# Designing a nanobody against glycine cleavage system H protein

The starting design is a 117-residue nanobody modelled against glycine cleavage system H protein from a Bacillota bacterium.

Target: MYPEELNYHKEHTWVKKEGNEALIGITKYAVEQLGEILFVEMPDEDDDIEKGEEFGVVESSKVASDLIAPISGELLEINEDVEDDPDLLSEAPYDSWIIKVKIEDEEEFESLLESKDYKAQLD

Starting nanobody, numbered sequentially along the chain: QVQLQESGGGLVQPGGSLRLSCAASGSDFIFDIMGWYRQAPGKQRELVAAIRRDGKTKYADSVKGRFTISRDNAKNTVYLQMNSLKPEDTAVYYCTAVDYSARELYWGQGTQVTVSS

The predicted pose of the binder on its target:
């Protein structure tokens, strides 16, 4: 299931907008493709978050996969619970945000996929 | 051809200790992740511990505080120090190694650990 209240990027990240801030995580599809998640590498406090570029890495028993930013923004917070317990991503991907950002460009947010369009592009 | 060889398993009384070792052969490179899985009779294989090249570790909740994973990158070897062993730790323990660039996950043949009076 892909919550209708969220917006999505083709590289399998989701965005939950909260005013001028946003929470960012990975979709259930991404979790299913990764398999057993072992480690999550978070961005540094000083990192800029730029749409389409990596902001972190998820390492599983099969692959290391870049986390691709769905929007640009100033990094406000990482989710230390997810960093300490990566299994949260598999257990509850839509409750397990990875980073919080201050939205830099509202047009980038408006260009994100709605749930139905994201779902339609999946195999 | 990469091969993983476990050693150090056996029979031990509850509260005892064992140290597992696993050496990789057939490769000169350092694996991205090495680790240990276990499988008890009738159960699914489960992660016990994993360790990254840089030393960062992950443990299953059931073994935290009792088991310690370590690795020697120069020898391509991973270790599992198992303390305060319980009967529920009885399983076949499998060594693993991950090579992300080759998209390969390698498994050893397993070593039996039995914790019994």
């Amino acid at each position: 299931m892909y919550p209708e209240e969220l917006n999505y990027h083709k590289e399998h990240t989701w965005v939950k907008k909260e005013g001028n801030e946003a929470l960012i995580g990975i979709t259930k599809y991404a979790v299913e493709q990764l398999g057993e998640i072992l480690f999550v590498e978070m961005p540094d406090e000083d990192d800029d978050i730029e749409k389409g570029e990596e902001f972190g890495v998820v390492e599983s028993s099969k692959v290391a996969s870049d986390l691709i930013a769905p929007i640009s923004g100033e990094l406000l917070e990482i989710n230390e619970d997810v960093e300490d317990d990566p299994d949260l991503l598999s257990e509850a991907p839509y409750d397990s945000w990875i980073i919080k950002v201050k939205i830099e460009d509202e047009e980038e947010f408006e260009s994100l996929l709605e749930s139905k369009d994201y779902k339609a592009q999946l195999d | 051809q990469v091969q993983l060889q476990e050693s150090g398993g056996g029979l031990v009384q509850p509260g005892g200790s064992l140290r597992l070792s696993c050496a990789a052969s057939g490769s000169d490179f350092i694996f991205d992740i090495m680790g240990w899985y276990r499988q008890a009779p009738g159960k699914q294989r489960e992660l016990v511990a994993a360790i990254r090249r840089d030393g960062k570790t992950k443990y299953a909740d059931s073994v935290k505080g009792r088991f310690t994973i370590s690795r020697d990158n120069a020898k391509n070897t991973v270790y599992l120090q198992m303390n305060s062993l319980k009967p529920e730790d009885t399983a076949v323990y499998y060594c693993t190694a991950v090579d992300y660039s080759a998209r390969e996950l390698y498994w050893g043949q397993g070593t039996q650990v039995t914790v019994s009076s």

The binder's Ile33, Ala50, Arg52, Lys56 and Lys58 gather around the target's Phe39, with Arg52 and Lys58 also forming salt bridges to acidic neighbours. Framework Tyr37 hydrogen-bonds to target Glu36, while CDR3's Tyr100 lies along the target's Glu59 to Ala64.

All structures and binding effects here are computed, not measured. Each mutant is compared with the parent sequence, meaning the best design so far.

## 1. T57I and Y100D

Binder Thr57 grazes target Phe39. Tyr100 rests against target Glu59, Lys62, Val63 and Ala64 and hydrogen-bonds to Ser60's backbone. Would this mutant be predicted to bind more weakly than the parent sequence, or more strongly?

Result: Far more weakly, the prediction says. Ile57 still only grazes Phe39, while Asp100 gives up most of the tyrosine's contacts and sits near target Glu41 and Glu59, suggesting charge repulsion. Other contacts rearrange, and binder Arg52 loses its salt bridge.

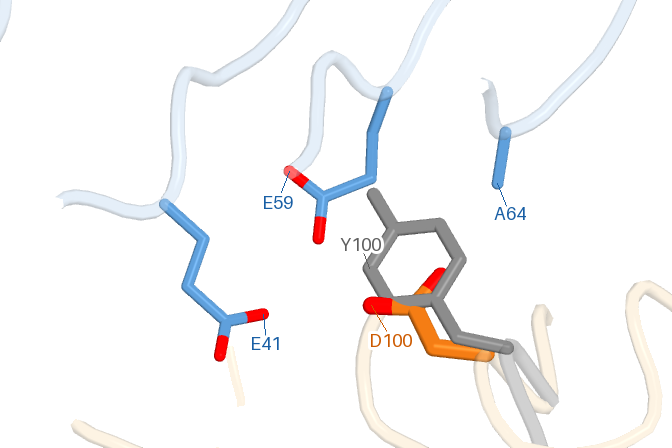
Y100D near Glu41, Glu59 and Ala64, with the old binder overlaid on the new pose (old side chain gray, new orange, target blue). The close-ups each come from a single predicted structure, whose polar contacts are dashed; the text goes by what most predictions agree on, which may be fewer bonds.

## 2. L105Q

Leu105, in CDR3, barely reaches target Ser61. What would you expect L105Q to do to binding, if anything?

Result: It is predicted to strengthen it, and Gln105 is carried forward. The glutamine hardly touches Ser61 either, though binder Tyr37 now also packs against target Glu36. The contacts offer no clear explanation.

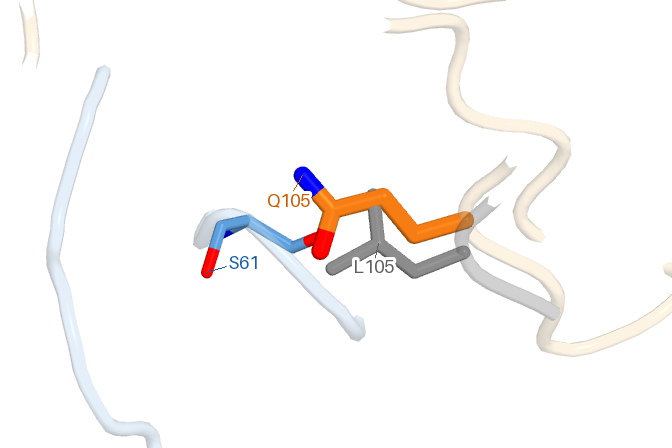
L105Q beside target Ser61.

## 3. I33T and Y100V

Ile33, in CDR1, contacts target Leu38 and Phe39, and Tyr100 covers the Glu59 to Ala64 stretch. What do these changes do to the computed strength of the complex?

Result: They weaken it in the model. Thr33 trades Leu38 for a hydrogen bond to target Glu59. Val100 touches target Val57 and Glu59 but makes no backbone bond, and binder Tyr37 leaves Glu36. Both side chains shrink, so lost packing may be responsible.

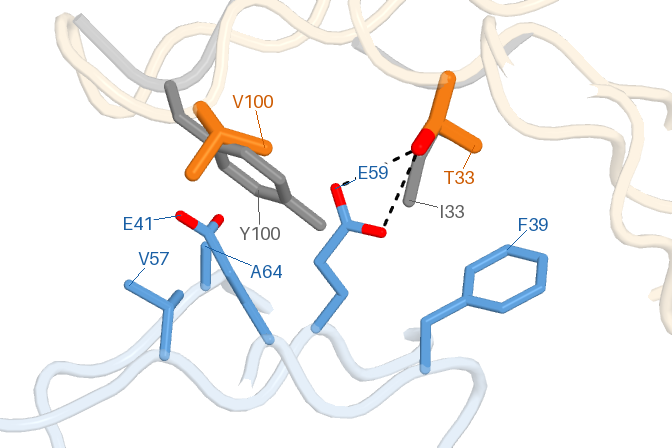
I33T and Y100V near target Phe39, Val57, Glu59 and Ala64, with the old binder overlaid on the new pose.

## 4. K56M and Y100H

Lys56, in CDR2, leans on target Phe39, while Tyr100 supplies packing and the bond to target Ser60. What is your call: keep, cut or indifferent?

Result: Cut; predicted binding worsens. Met56 stays on Phe39, and His100 preserves the tyrosine's contacts except target Lys62. Either the smaller ring or the loss of positive charge on an acidic surface could matter.

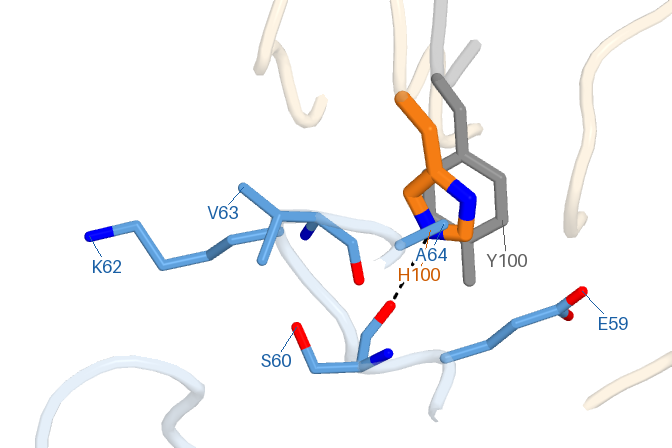
Y100H beside target Glu59, Ser60, Lys62, Val63 and Ala64.

## 5. Y100E

Here only Tyr100 changes, where its ring meets target Glu59, Lys62, Val63 and Ala64. Would the mutant be expected to bind more weakly or more strongly?

Result: Much more weakly, according to the prediction. Glu100 packs only against Ala64, loses the bond to target Ser60 and brings negative charge close to Glu59. Lost packing and repulsion probably combine, as they may with aspartate.

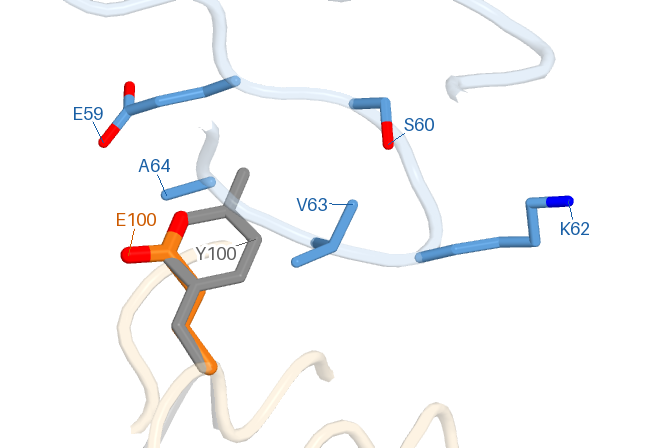
Y100E beside target Glu59, Ser60, Lys62, Val63 and Ala64.

## 6. K58L

Lys58, in CDR2, lies across target Leu38 and Phe39, hydrogen-bonds to Ile37's backbone and forms a salt bridge with Asp87. What would you expect K58L to do?

Result: It is predicted to weaken binding greatly. The mutant cannot be placed reliably on the target. Leucine offers a nonpolar surface but can make neither polar interaction, which suggests that packing alone is insufficient here.

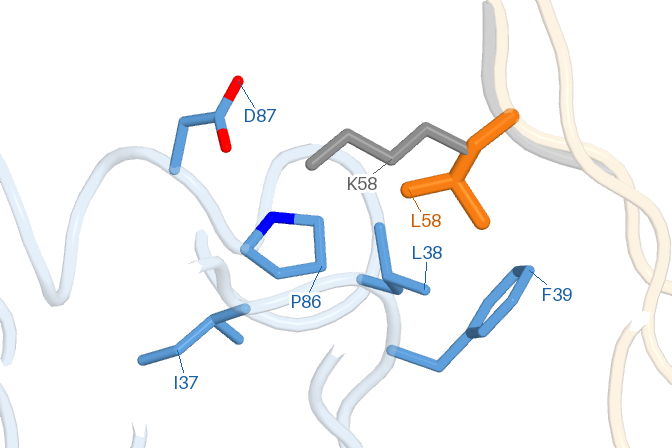
K58L overlaid on the earlier pose, near target Ile37, Leu38, Phe39 and Asp87.

## 7. K58H

The same lysine, which links target Ile37 and Asp87, becomes histidine. What does this do to the predicted strength of the complex?

Result: It weakens the modelled complex, though less than leucine does. His58 packs on target Leu38 and Phe39 and bonds to Leu38's backbone, but the salt bridge disappears. Binder Ile33 also loses Leu38, and Ala50 loses Phe39. Shorter and mostly neutral, histidine seems only a partial substitute.

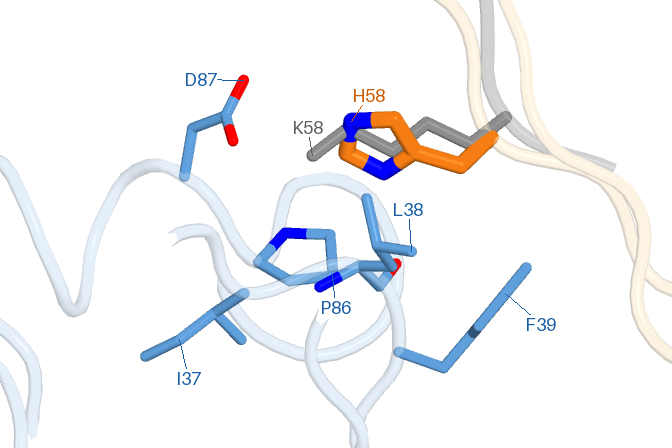
K58H near target Ile37, Leu38, Phe39 and Asp87.

## 8. K56R and V98I

Binder Lys56 rests on target Phe39, and Val98, in CDR3, just brushes target Ser61. Keep, cut or indifferent?

Result: Keep; predicted binding improves, and both changes join the parent sequence. Arg56 retains Phe39 and adds a hydrogen bond to target Val40's backbone, while the larger Ile98 packs against Ser61. Binder Arg52 also gains a salt bridge to target Glu41. Extra reach plausibly helps at both positions, but neither change is tested alone.

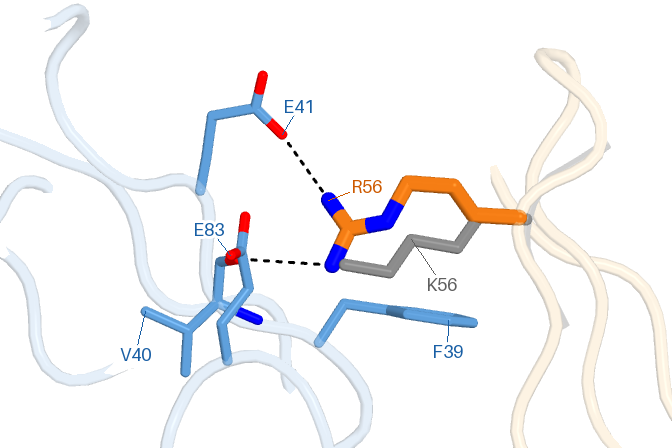
K56R near target Phe39, Val40, Glu41 and Glu83.

## 9. A50K

The small Ala50, in CDR2, sits against target Phe39. Would the A50K mutant be predicted to bind more weakly or more strongly?

Result: Far more weakly, by prediction, and no dependable pose emerges. A long, charged side chain probably cannot fit where a methyl group meets the aromatic ring.

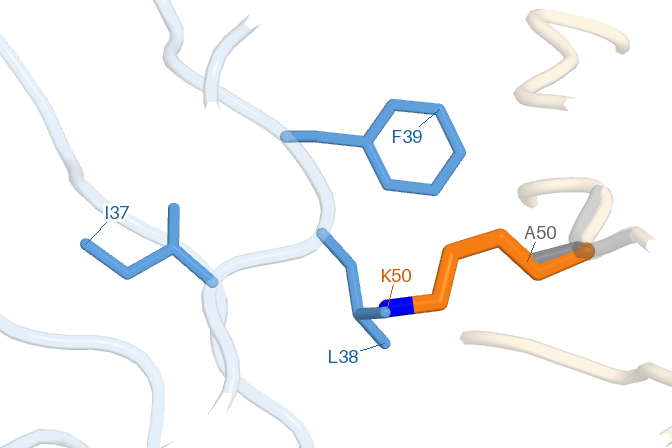
A50K overlaid on the earlier pose, near target Ile37, Leu38 and Phe39.

## 10. F29S and S101A

Neither Phe29 in CDR1 nor Ser101 in CDR3 touches the target consistently. What would you expect these changes to do, if anything?

Result: Probably nothing, as computed binding is about the same. Both replacements also lack steady contacts.

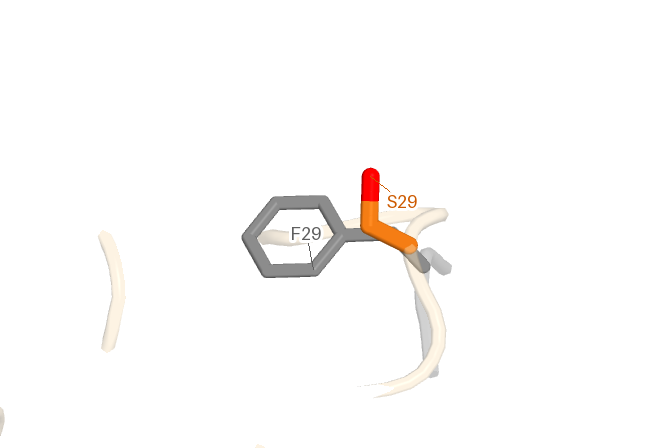
F29S, with no target residue close enough to draw.

## 11. R52K and Y100R

Binder Arg52 packs on target Phe39 and pairs with Glu41 and Glu59. Tyr100 now contacts target Glu59, Val63, Ala64 and Ser60's backbone. What do these changes do to the complex?

Result: They weaken it sharply in the model. Yet Lys52 keeps the same partners, and Arg100 forms a salt bridge with Glu59 while retaining Ser60, Val63 and Ala64. The contacts do not explain the drop, though the flat shapes of the original side chains may matter.

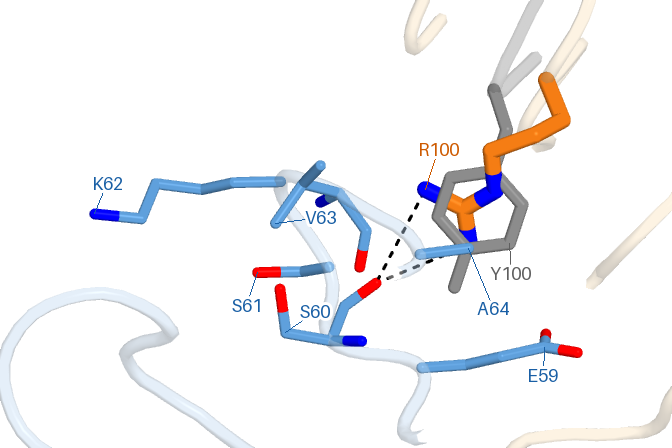
Y100R along target residues Glu59 to Ala64.

## 12. F29S

Binder Phe29, which has no steady target partner, now changes alone. Keep, cut or indifferent?

Result: Indifferent; predicted binding is flat. Ser29 finds no partner either, so the ring appears dispensable for this interface.

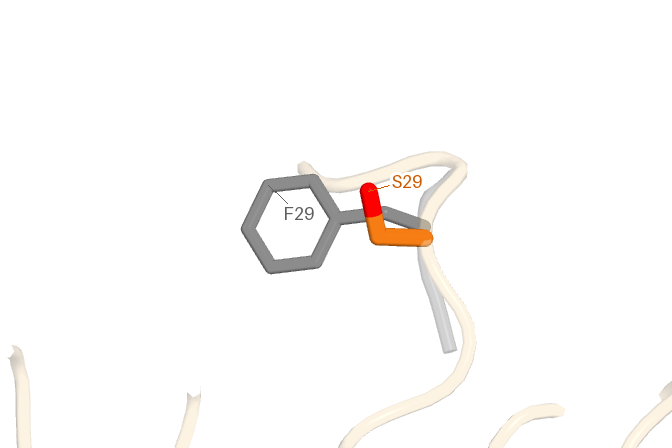
F29S alone, with no target residue within drawing range.

## 13. D28I and R53S

Asp28 in CDR1 and Arg53 in CDR2 make no lasting target contacts. Would this mutant be expected to bind more weakly or more strongly?

Result: Probably neither; the predictions are roughly equal. The new residues also stay clear, so these charges seem to contribute little.

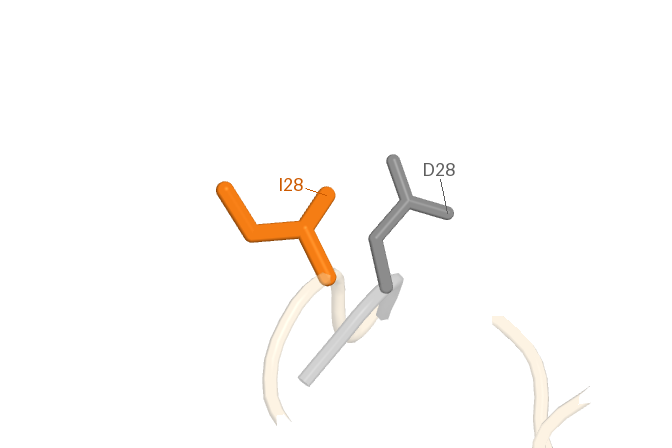
D28I, with no target residue near enough to show.

## 14. R52K and I98Y

Binder Arg52 holds target Phe39, Glu41 and Glu59, and Ile98 meets target Ser61. What would you expect from this pair?

Result: Predicted binding is much weaker. Both replacements keep their partners, but binder Asp54 now lies near target Glu41, where the two acids may repel. Both mutants containing R52K fare poorly, which casts suspicion on it, although each carries another change.

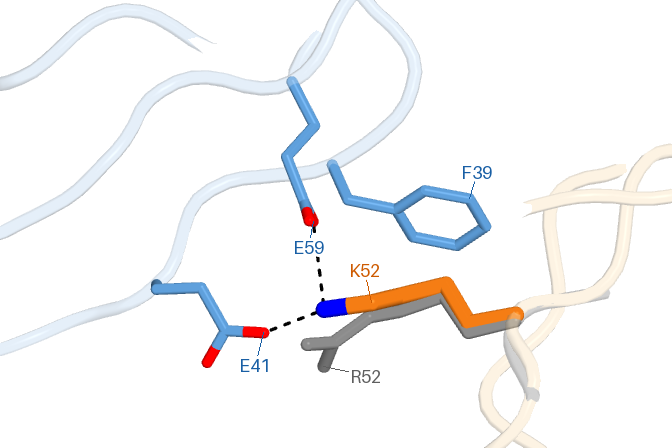
R52K near target Phe39, Glu41 and Glu59.

## 15. R103E

Arg103, in CDR3, has no regular target contact in the parent sequence. What does reversing its charge do to the complex?

Result: Nothing notable is predicted. Glu103 also lacks a steady partner and is presumably too far from the target's acids for repulsion to matter.

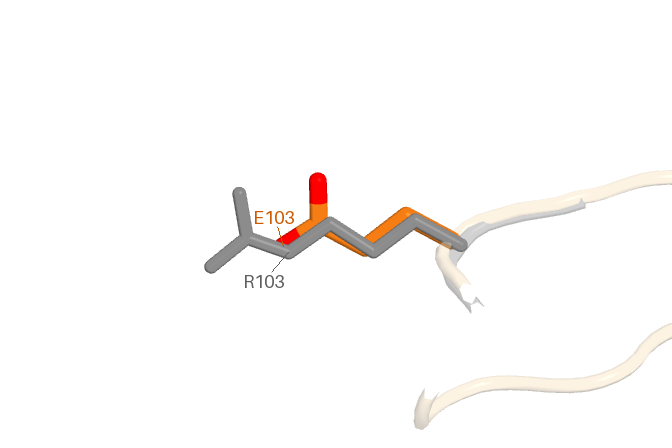
R103E, with no target residue close enough to draw.

## 16. D28I

Binder Asp28, outside the interface, now changes alone. Keep, cut or indifferent?

Result: Indifferent; computed binding holds level. Ile28 has no steady target contact for its nonpolar surface to exploit.

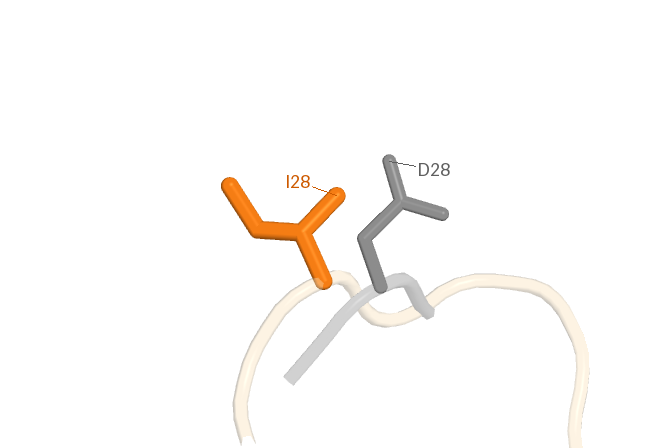
D28I alone, with no target residue within drawing range.

## 17. S101A

Binder Ser101 adjoins Tyr100 but has no stable target partner. Would S101A be predicted to bind more weakly or more strongly?

Result: Probably neither; modelled binding is about equal. Ala101 likewise stays out of contact, suggesting that the hydroxyl is unnecessary.

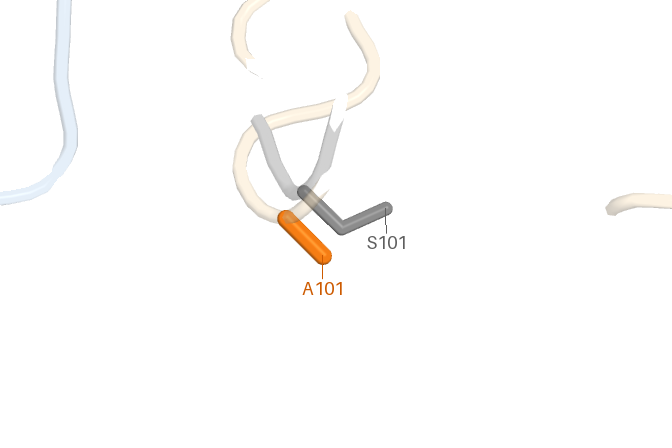
S101A, with no target residue near enough to show.

## 18. A50S and Y100L

Binder Ala50 meets target Phe39, while Tyr100 contacts target Glu59, Ser60, Val63 and Ala64. What would you expect these changes to do?

Result: They are predicted to weaken binding severely, with the pose left uncertain. Serine would put a hydroxyl against Phe39, and leucine lacks tyrosine's ring and hydroxyl. Either could be responsible.

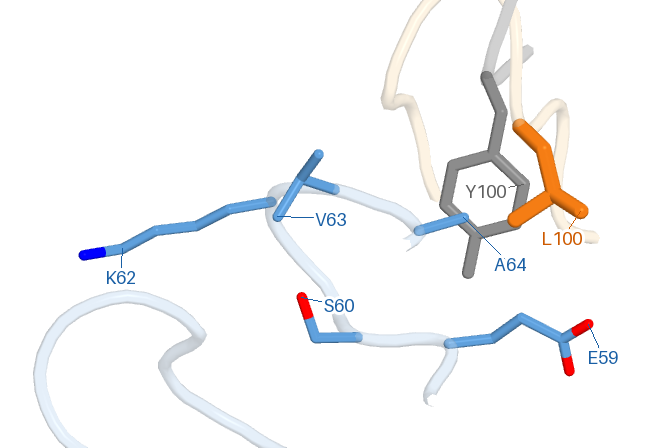
Y100L with target Glu59, Ser60, Lys62, Val63 and Ala64.

## What this target wants from a binder

The best design, from trial 8, carries K56R, V98I and L105Q. It is predicted to bind far better than the start, with a confidently modelled interface.

Final sequence: QVQLQESGGGLVQPGGSLRLSCAASGSDFIFDIMGWYRQAPGKQRELVAAIRRDGRTKYADSVKGRFTISRDNAKNTVYLQMNSLKPEDTAVYYCTAIDYSAREQYWGQGTQVTVSS

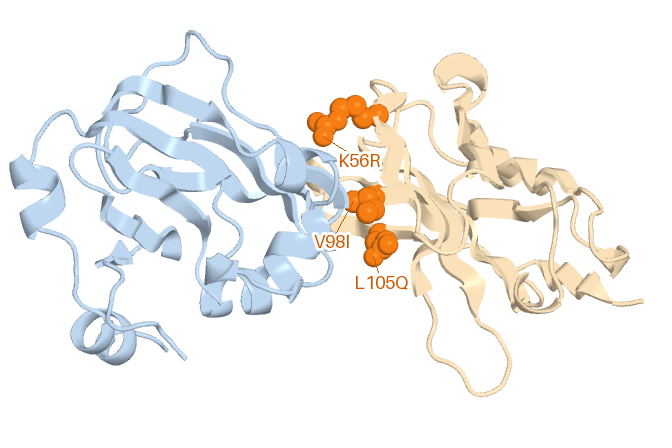
The final complex, with the target pale blue, the binder pale orange and side chains that differ from the start as orange spheres.

The predictions favor close packing around target Leu38 and Phe39, bordered by positive charge. On the binder, that means nonpolar Ile33, small Ala50, Lys58 reaching target Asp87, and Arg52 pairing with target Glu41 and Glu59. Binder Tyr37 adds a hydrogen bond to target Glu36. Arg56 and Ile98 are favored as a pair, reaching target Val40 and Ser61, while Gln105 is favored for unclear reasons.

At binder position 100, the predictions favor tyrosine, which combines broad packing with a bond to target Ser60's backbone. Every mutant replacing it fares worse, though only glutamate is tested alone. The predictions argue against acids there, a long charged residue at 50, and leucine or histidine at 58, and suggest caution with lysine at 52. The changes tried at binder positions 28, 29, 53, 101 and 103 leave predicted binding about the same.